This site poses a problem of mixed chemistry: aromatic and aliphatic side chains lie among acids, bases and exposed backbone groups. A binder has to cover nonpolar surface while compensating any polar group that it shuts away from water.

The target is a DUF2344 domain-containing protein from an unclassified member of Candidatus Omnitrophota, and the binder is a nanobody with three binding loops, CDR1 to CDR3. All structures and changes in binding described here are computed by a model, not measured.

Target sequence: MNDIKFPLKVRFYKGNDMRYFSALDLVRVFERALRRTSLPLYFTKGFSPRVKMSFSRALKLGVEGEIEVTFYFTREISADELKGKLSSQLPDGLIMAD

Starting nanobody: QVQLVESGGGLVQAGGSLRLSCAASRRISQFFYMAWFRQAPGKEREFVAKIRSINDSTTYGDSVKGRFTISRDKGKNTVYLQMDSLKPEDTAVYYCAASDSLKGGDTPEDYKYWGQGTQVTVSS

Computed backbone of the complex, before any changes:
């Protein structure tokens, strides 16, 4: 049985109130938004599975800026499909880039 | 699908004020930029104002700076253009535009979505 994960690296811009969200806050924001899509999310293993994602570098608190996130899916997902399904689920101050 | 619908145009005397509205069918916070352009008969579309969603920063064309104000109301999903101290040369069809690209500049080519326009006529 396969346990294949398909990574998709994407960029977001954060501003307004999102500037003050910690990395853990942003993980919760993204997880909630992704779960509201019908996308085939890859979950971590273990007793309490979580939506798998990773940040390319440490977030700067209190400033506007780019963030780069890798999401993982159980099938290949294009950036366009992700943008079409995820953008409407994001709070104000967080906008998906190309 | 994205629809933008302008309203609030009309006839006004020089020195008067008008407020234009642009209602969007998609949450306006999903666009990087929303903008106003205008077009007088026989002329190219001219940049009027833009607002950047991520930080609400605003930019104005030189001919309207100090007289016009762009703003938005996320709760009503609407972008506004407050036009004060109107002049006959402000007479034009005013268009709302939106971009979901980082390149929301001063040219119409930067904008993917457009409204049908609303006529503003300023009499002397």
């Amino acid at each position: 049985m396969n346990d294949i994960k398909f990574p998709l690296k994407v960029r977001f811009y954060k501003g307004n109130d999102m500037r003050y969200f910690s990395a853990l806050d942003l993980v919760r924001v993204f997880e909630r938004a992704l779960r509201r899509t019908s996308l085939p999310l890859y979950f971590t293993k273990g007793f309490s599975p979580r939506v798998k994602m990773s940040f390319s570098r440490a977030l700067k608190l209190g400033v506007e800026g780019e963030i780069e996130v890798t999401f993982y899916f159980t099938r290949e997902i294009s950036a366009d499909e992700l943008k079409g399904k995820l953008s409407s689920q994001l709070p104000d101050g967080l906008i998906m880039a190309d | 699908q994205v629809q933008l619908v302008e309203s609030g145009g009309g006839l006004v005397q020089a020195g008067g004020s008008l407020r234009l509205s642009c209602a969007a069918s998609r949450r306006i916070s999903q666009f990087f930029y929303m903008a106003w352009f205008r077009q007088a008969p026989g002329k190219e579309r001219e940049f009027v104002a833009k607002i950047r969603s991520i930080n609400d920063s605003t930019t104005y064309g030189d001919s309207v700076k100090g007289r016009f104000t762009i703003s938005r109301d996320k709760g009503k999903n609407t972008v506004y253009l407050q036009m004060d101290s109107l002049k006959p040369e402000d007479t034009a069809v005013y268009y709302c535009a939106a971009s979901d690209s980082l390149k929301g500049g001063d040219t119409p080519e930067d904008y993917k979505y457009w409204g049908q326009g609303t006529q503003v006529t300023v009499s002397s």

Residues are numbered sequentially along each chain, without an antibody numbering scheme. Each candidate carries one substitution in the nanobody and is compared with the parent, the best design up to that point.

## Candidate 1: position 102

Binder L102, in CDR3, rests against target Y13. Is binding diminished by changing L to G at position 102?

Prediction: No, it is undiminished, and the parent stays. The model cannot place this candidate reliably, so its contacts are unknown. The tie tentatively suggests that leucine contributes little here.

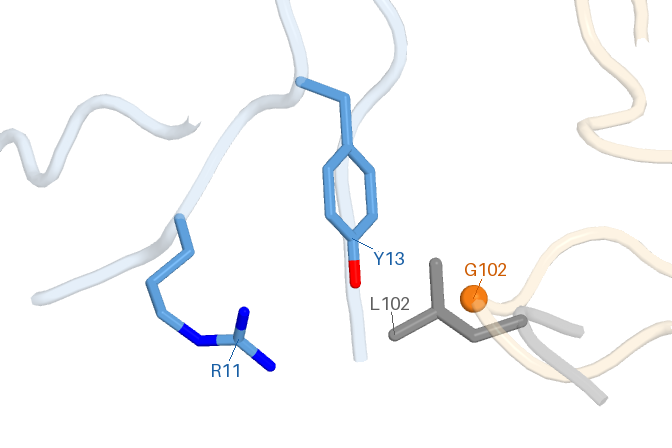
L to G at position 102 near target R11 and Y13, with the old side chain gray, the new residue orange and target residues blue. The close-ups each come from a single predicted structure, whose polar contacts are dashed; only those that persist from model to model count as bonds in the text.

## Candidate 2: position 54

Binder I54, in CDR2, packs against target Y13, K14, G15, G93 and I95, and its backbone hydrogen-bonds to target N16. What does I to N at position 54 do to binding?

Prediction: It weakens binding, so the parent is kept. No dependable structure emerges, but a polar amide is probably a poor replacement for a hydrocarbon against the tyrosine ring and isoleucine of this patch.

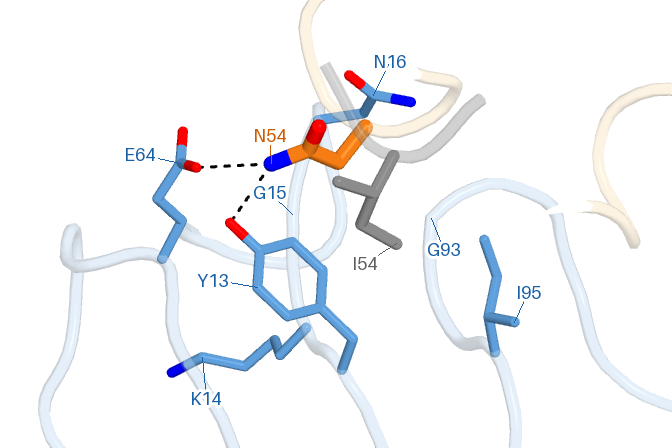
I to N at position 54, with target Y13, G15, N16, G93 and I95.

## Candidate 3: position 55

Binder N55, in CDR2, hydrogen-bonds to target E64. Does N to K at position 55 give the target a stronger partner?

Prediction: No, an equivalent one, and it is not adopted. K55 forms a salt bridge with target E64 and a backbone hydrogen bond to target N16, while binder R52 gains a hydrogen bond to target Y13. Binder I54 loses its contact with target K14 and its backbone bond to N16. Gains and losses may simply cancel.

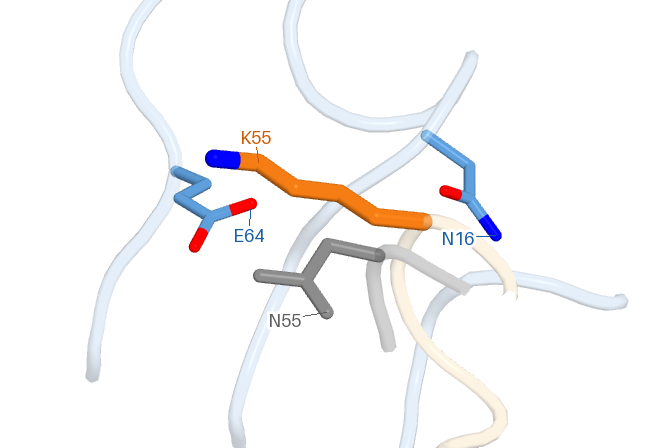
N to K at position 55, with target N16 and E64.

## Candidate 4: position 32

Binder F32, in CDR1, lies against target Y13, I95, M96 and A97. Is binding diminished in the variant with F to T at position 32?

Prediction: Yes, diminished, and the parent stands. The modelled arrangement is too uncertain to read, though a small, partly polar threonine is unlikely to cover this nonpolar surface as a phenyl ring does.

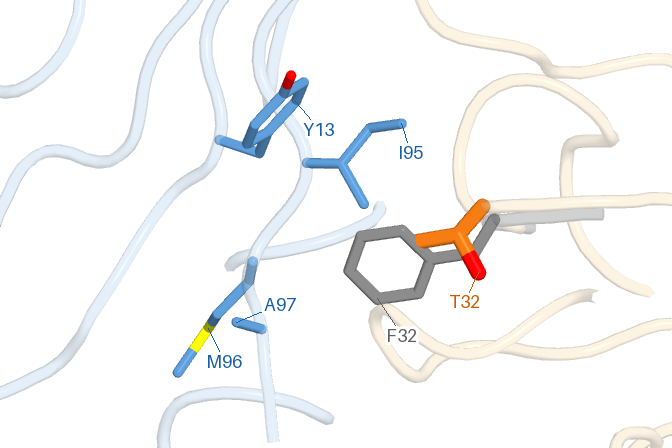
F to T at position 32, with target Y13, I95, M96 and A97.

## Candidate 5: position 55

The parent still has N55, hydrogen-bonded to target E64. What does N to G at position 55 do to binding?

Prediction: It strengthens binding, and this candidate becomes the parent. The backbone of G55 bonds to target N16, and binder R52 bonds to target Y13. Binder I54 gives up its contact with target K14 and its backbone bond to N16, and binder K74 stops packing against target D92.

Lysine makes the same new hydrogen bonds without a gain, so these alone are not the explanation. Glycine allows backbone angles that are costly for other residues, and may let the loop settle with less strain.

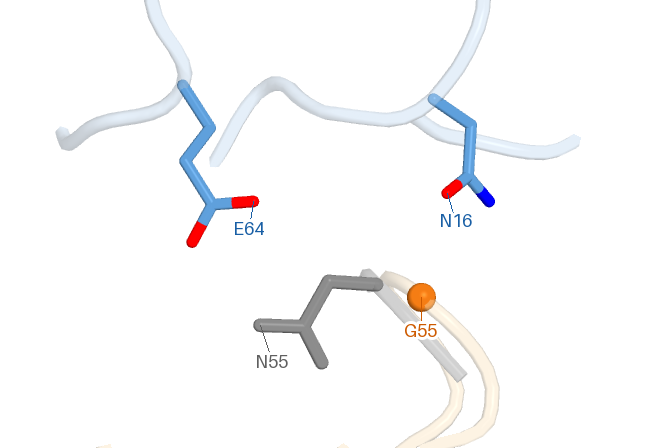
N to G at position 55, with target N16 and E64.

## Candidate 6: position 54

Binder I54 now contacts target Y13, G15, N16, G93 and I95. Does the target gain a stronger partner from I to L at position 54?

Prediction: No, a comparable one, so isoleucine stays. L54 keeps most of the patch, trading target N16 for E64. Binder R72 gains a salt bridge with target D92, and binder R52 loses its bond to target Y13. A hydrocarbon of the same size seems to serve equally well despite different branching.

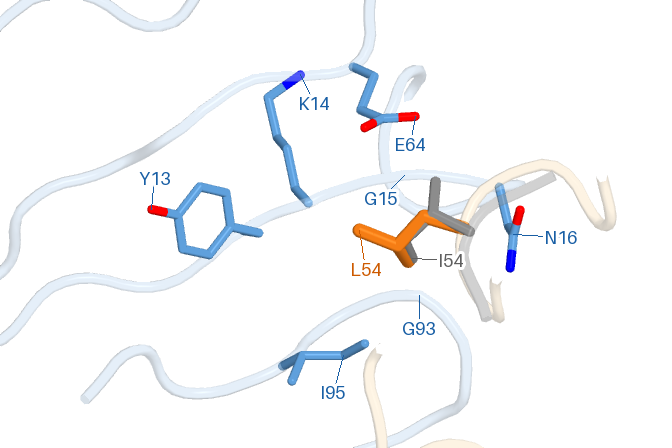
I to L at position 54, with target Y13, G15, N16, E64, G93 and I95.

## Candidate 7: position 101

Binder S101, in CDR3, only grazes target D98. Does binding suffer with S to N at position 101?

Prediction: No, it is about the same, and the parent is unchanged. N101 is just as loosely associated with target D98. The position appears too peripheral for this exchange of small polar residues to matter.

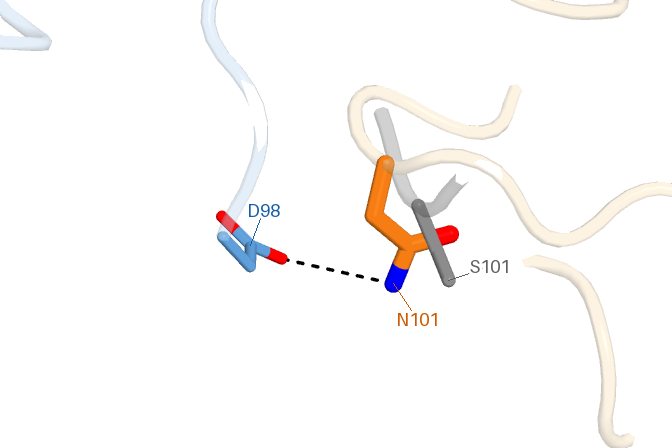
S to N at position 101, with target D98.

## Candidate 8: position 29

In the current parent, binder S29 of CDR1 makes only slight contact with target D92 and I95. What does S to D at position 29 do to binding?

Prediction: It strengthens binding, and D29 is carried forward. The aspartate packs against target D92, which brings negative charges close together. Such a pairing would normally repel, and the contacts offer no convincing explanation for the gain.

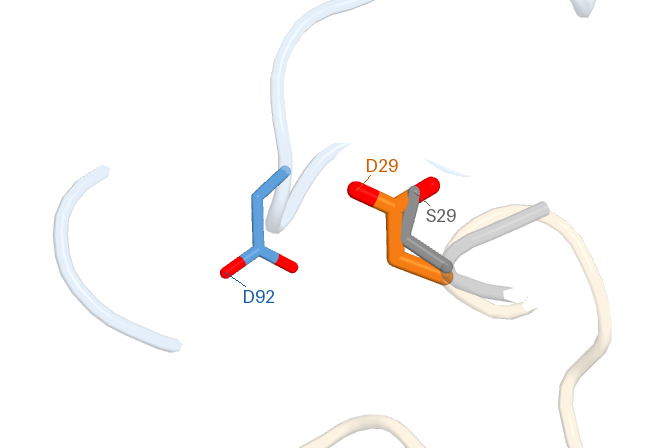
S to D at position 29, with target D92.

## Candidate 9: position 27

Binder R27, in CDR1, hydrogen-bonds to the backbone of target S88 and L90. Does R to H at position 27 make a stronger partner?

Prediction: No, a far weaker one, and arginine is retained. The model finds no trustworthy placement for this candidate. Arginine can reach a long way and donate hydrogen bonds to several backbone carbonyls at once, here where a target helix runs into a loop. The shorter, mostly neutral histidine probably cannot.

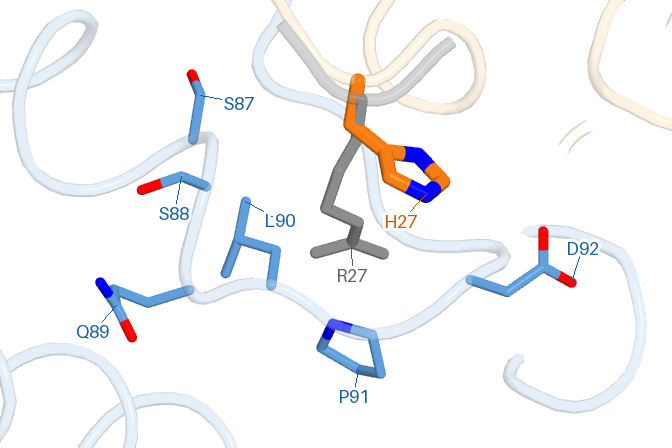
R to H at position 27, with the target stretch from S87 to D92.

## Candidate 10: position 53

Binder S53, in CDR2, lightly brushes target N16 and I95. Is binding diminished by S to V at position 53?

Prediction: Yes, diminished, so serine remains. V53 has no consistent contact with the target. Its neighbour I54 loses contact with target N16 and G93, and binder K74 loses its salt bridge with target D92. The branched side chain may shift the loop, showing how a residue with little direct contact can still matter.

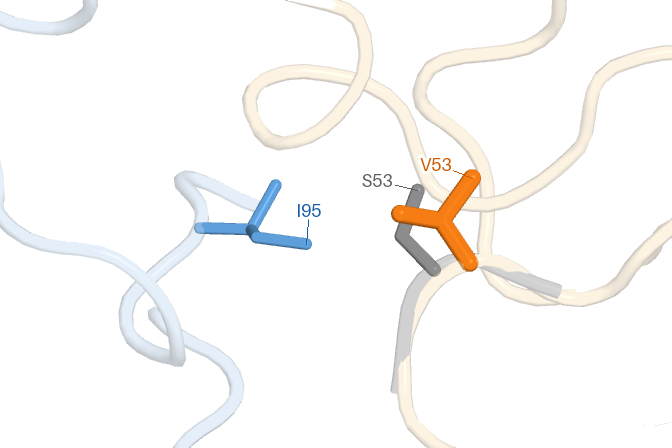
S to V at position 53, with target I95.

## Candidate 11: position 100

Binder D100, in CDR3, packs against target K83 and forms a salt bridge with it, while also lying near the acidic target D98. What does D to S at position 100 do to binding?

Prediction: It strengthens binding, giving a new parent. S100 only skims target K83, M96, A97 and D98, and binder F32 no longer packs against target I95 and A97. Since close contacts are lost, the likely benefit is electrostatic: relief from repulsion by D98 may outweigh the salt bridge.

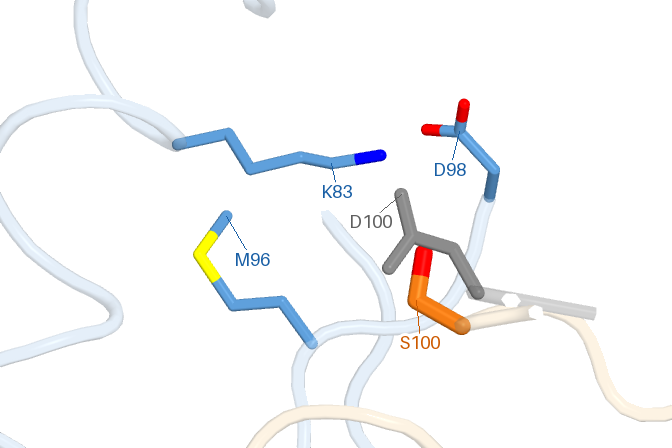
D to S at position 100, with target K83, M96 and D98.

## Candidate 12: position 55

The backbone of binder G55 hydrogen-bonds to target N16. Does G to N at position 55, which restores the starting residue, give a stronger partner?

Prediction: No, a much weaker one, and glycine is kept. N55 makes only marginal contact with target N16 and does not recover its original bond to target E64. This agrees with candidate 5 and supports the inference that the loop benefits from glycine's backbone freedom.

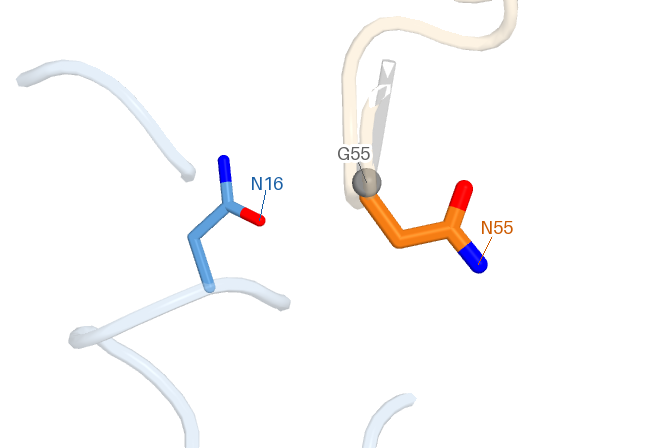
G to N at position 55, with target N16.

## Candidate 13: position 54

Binder I54 spans target Y13, G15, N16, G93 and I95. Is binding diminished in the variant with I to V at position 54?

Prediction: Yes, it is reduced, and the parent holds. V54 still meets target Y13 and G15 but loses N16, G93 and I95. Valine is one carbon smaller than isoleucine or leucine, so nonpolar character apparently needs enough reach to go with it.

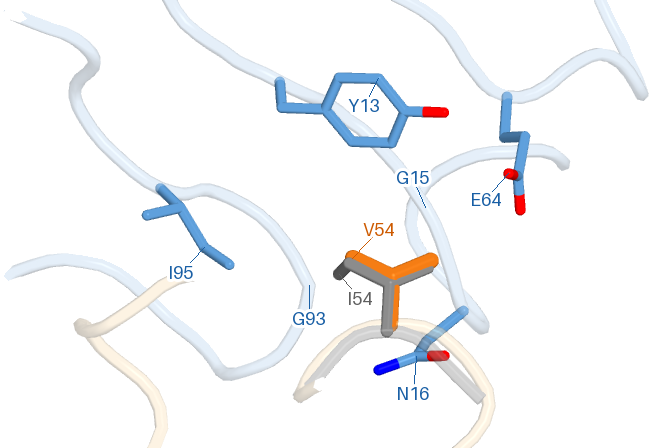
I to V at position 54, with target Y13, G15, N16, G93 and I95.

## Candidate 14: position 32

At this stage binder F32 packs against target Y13 alone. What does F to R at position 32 do to binding?

Prediction: It weakens binding sharply, so phenylalanine stays. R32 also lies against target Y13, and binder L102 gains contact with target R11, but binder S53 loses a backbone hydrogen bond that it makes to target N16 in the parent. A flexible, charged side chain probably suits this largely nonpolar spot poorly, even when it touches the same residue.

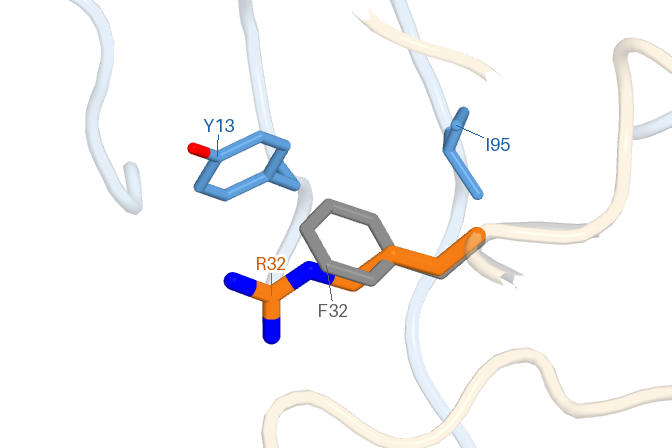
F to R at position 32, with target Y13 and I95.

## Candidate 15: position 32

Binder F32 again starts out against target Y13. Does F to V at position 32 offer the target a stronger partner?

Prediction: No, a weaker one, and it is set aside. V32 contacts target I95 instead of Y13. Binder R52 now packs against Y13, and binder S100 packs against target A97 and makes a backbone-to-backbone hydrogen bond with target D98. Binder S53 loses its bond to target N16. Taken with threonine and arginine, valine suggests that this position needs both bulk and nonpolar character, perhaps the ring itself.

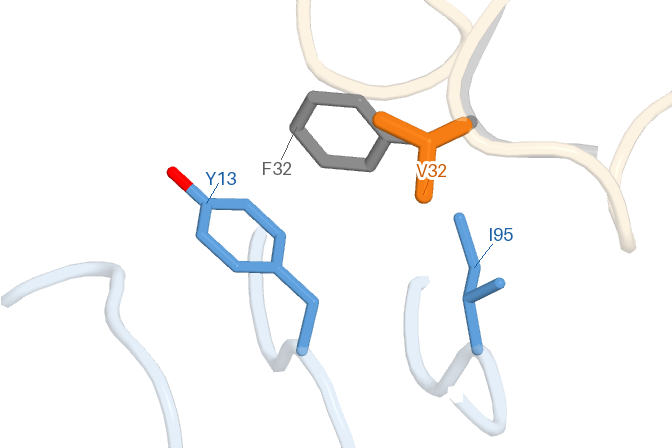
F to V at position 32, with target Y13 and I95.

## Candidate 16: position 54

Binder I54 covers the target patch of Y13, G15, N16, G93 and I95. Is binding diminished by I to P at position 54?

Prediction: Yes, greatly, and isoleucine is retained. P54 reaches only target Y13 and I95, and the backbone bond from binder S53 to target N16 disappears. Proline is short, restricts the backbone and lacks an amide hydrogen, so it probably disturbs both packing and loop shape.

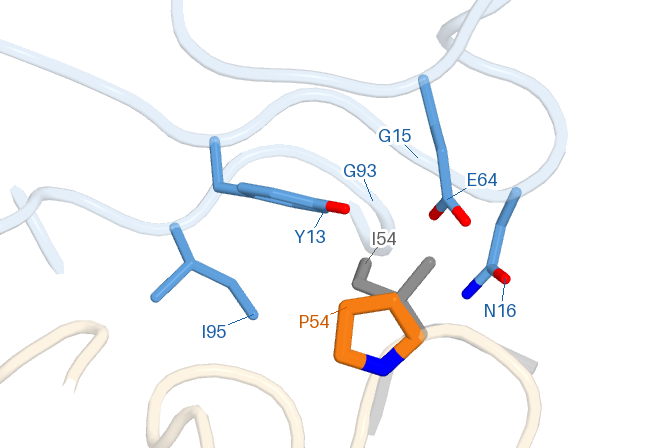
I to P at position 54, with target Y13, G15, N16, G93 and I95.

## Candidate 17: position 102

Binder L102 now touches target Y13 and E66. What does L to F at position 102 do to binding?

Prediction: It strengthens binding, and this candidate takes over as parent. F102 keeps those contacts and extends to target F12, I95 and A97. The broad ring probably covers nonpolar surface that leucine leaves open. That would also fit candidate 1, where removing the leucine side chain has little predicted cost.

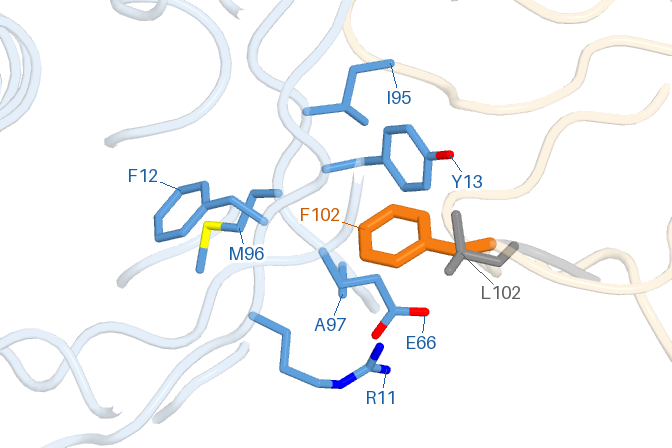
L to F at position 102, with target F12, Y13, E66, I95 and A97.

## Candidate 18: position 29

Binder D29 sits near target D92, which carries the same charge. Does returning D to S at position 29 produce a stronger partner?

Prediction: No, an equivalent one, so D29 remains. S29 hydrogen-bonds to target D92, and binder R27 gains a salt bridge with the same residue. These favorable-looking contacts bring no clear gain, yet the advantage of aspartate in candidate 8 does not reappear either. Any preference here may depend on the rest of the design.

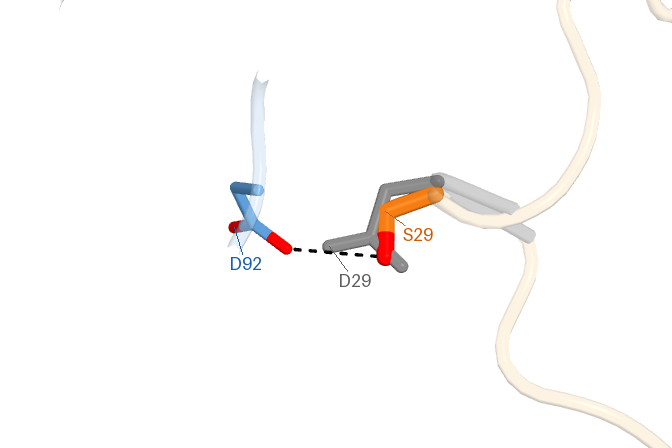
D to S at position 29, with target D92.

## Candidate 19: position 30

Binder Q30, in CDR1, rests on target S87 and S88. Is binding diminished with Q to T at position 30?

Prediction: No, it holds steady, and the parent is kept. The shorter T30 has only glancing contact with target S87 and I95. Glutamine's packing against the helix therefore seems to add little.

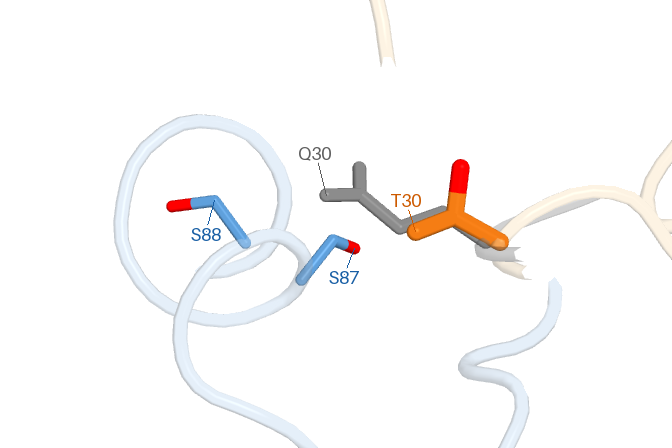
Q to T at position 30, with target S87 and S88.

## The resulting design

The best design overall is candidate 17. It combines N to G at position 55, S to D at position 29, D to S at position 100 and L to F at position 102. It is predicted to bind far better than the starting nanobody, and its interface is modelled with confidence.

Final nanobody: QVQLVESGGGLVQAGGSLRLSCAASRRIDQFFYMAWFRQAPGKEREFVAKIRSIGDSTTYGDSVKGRFTISRDKGKNTVYLQMDSLKPEDTAVYYCAASSSFKGGDTPEDYKYWGQGTQVTVSS

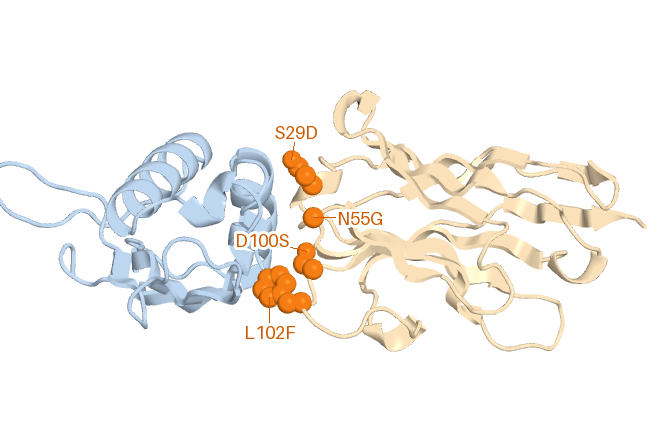
The whole final complex, with the target pale blue, the binder pale orange and the side chains that differ from the start as orange spheres.

## What this target wants

The predictions favor generous nonpolar coverage around target Y13 and I95, supplied by binder positions 32, 54 and 102. Phenylalanine does best among the residues tried at 32 and 102, while 54 accepts isoleucine or leucine. Smaller or charged residues are disfavored at 32, as are asparagine, valine and proline at 54.

Around this core, the predictions favor arginine at binder position 27 for bonding to the backbone of target S88 and L90, with histidine a poor substitute. In CDR2, they favor serine over valine at 53 and glycine over asparagine at 55, and the backbones of both S53 and G55 bond to target N16. At 100, near target D98, neutral serine is preferred to aspartate.

Binder R52 bonds to target Y13 and E64, and framework residue K74 pairs with target D92, but neither binder position is varied, so their importance is untested. Positions 30 and 101 tolerate the polar exchanges tried, and 29 takes aspartate or serine in the final setting. Finally, avoid judging a substitution by its salt bridges alone: in these predictions, adding one can bring no gain, and giving one up can accompany stronger binding.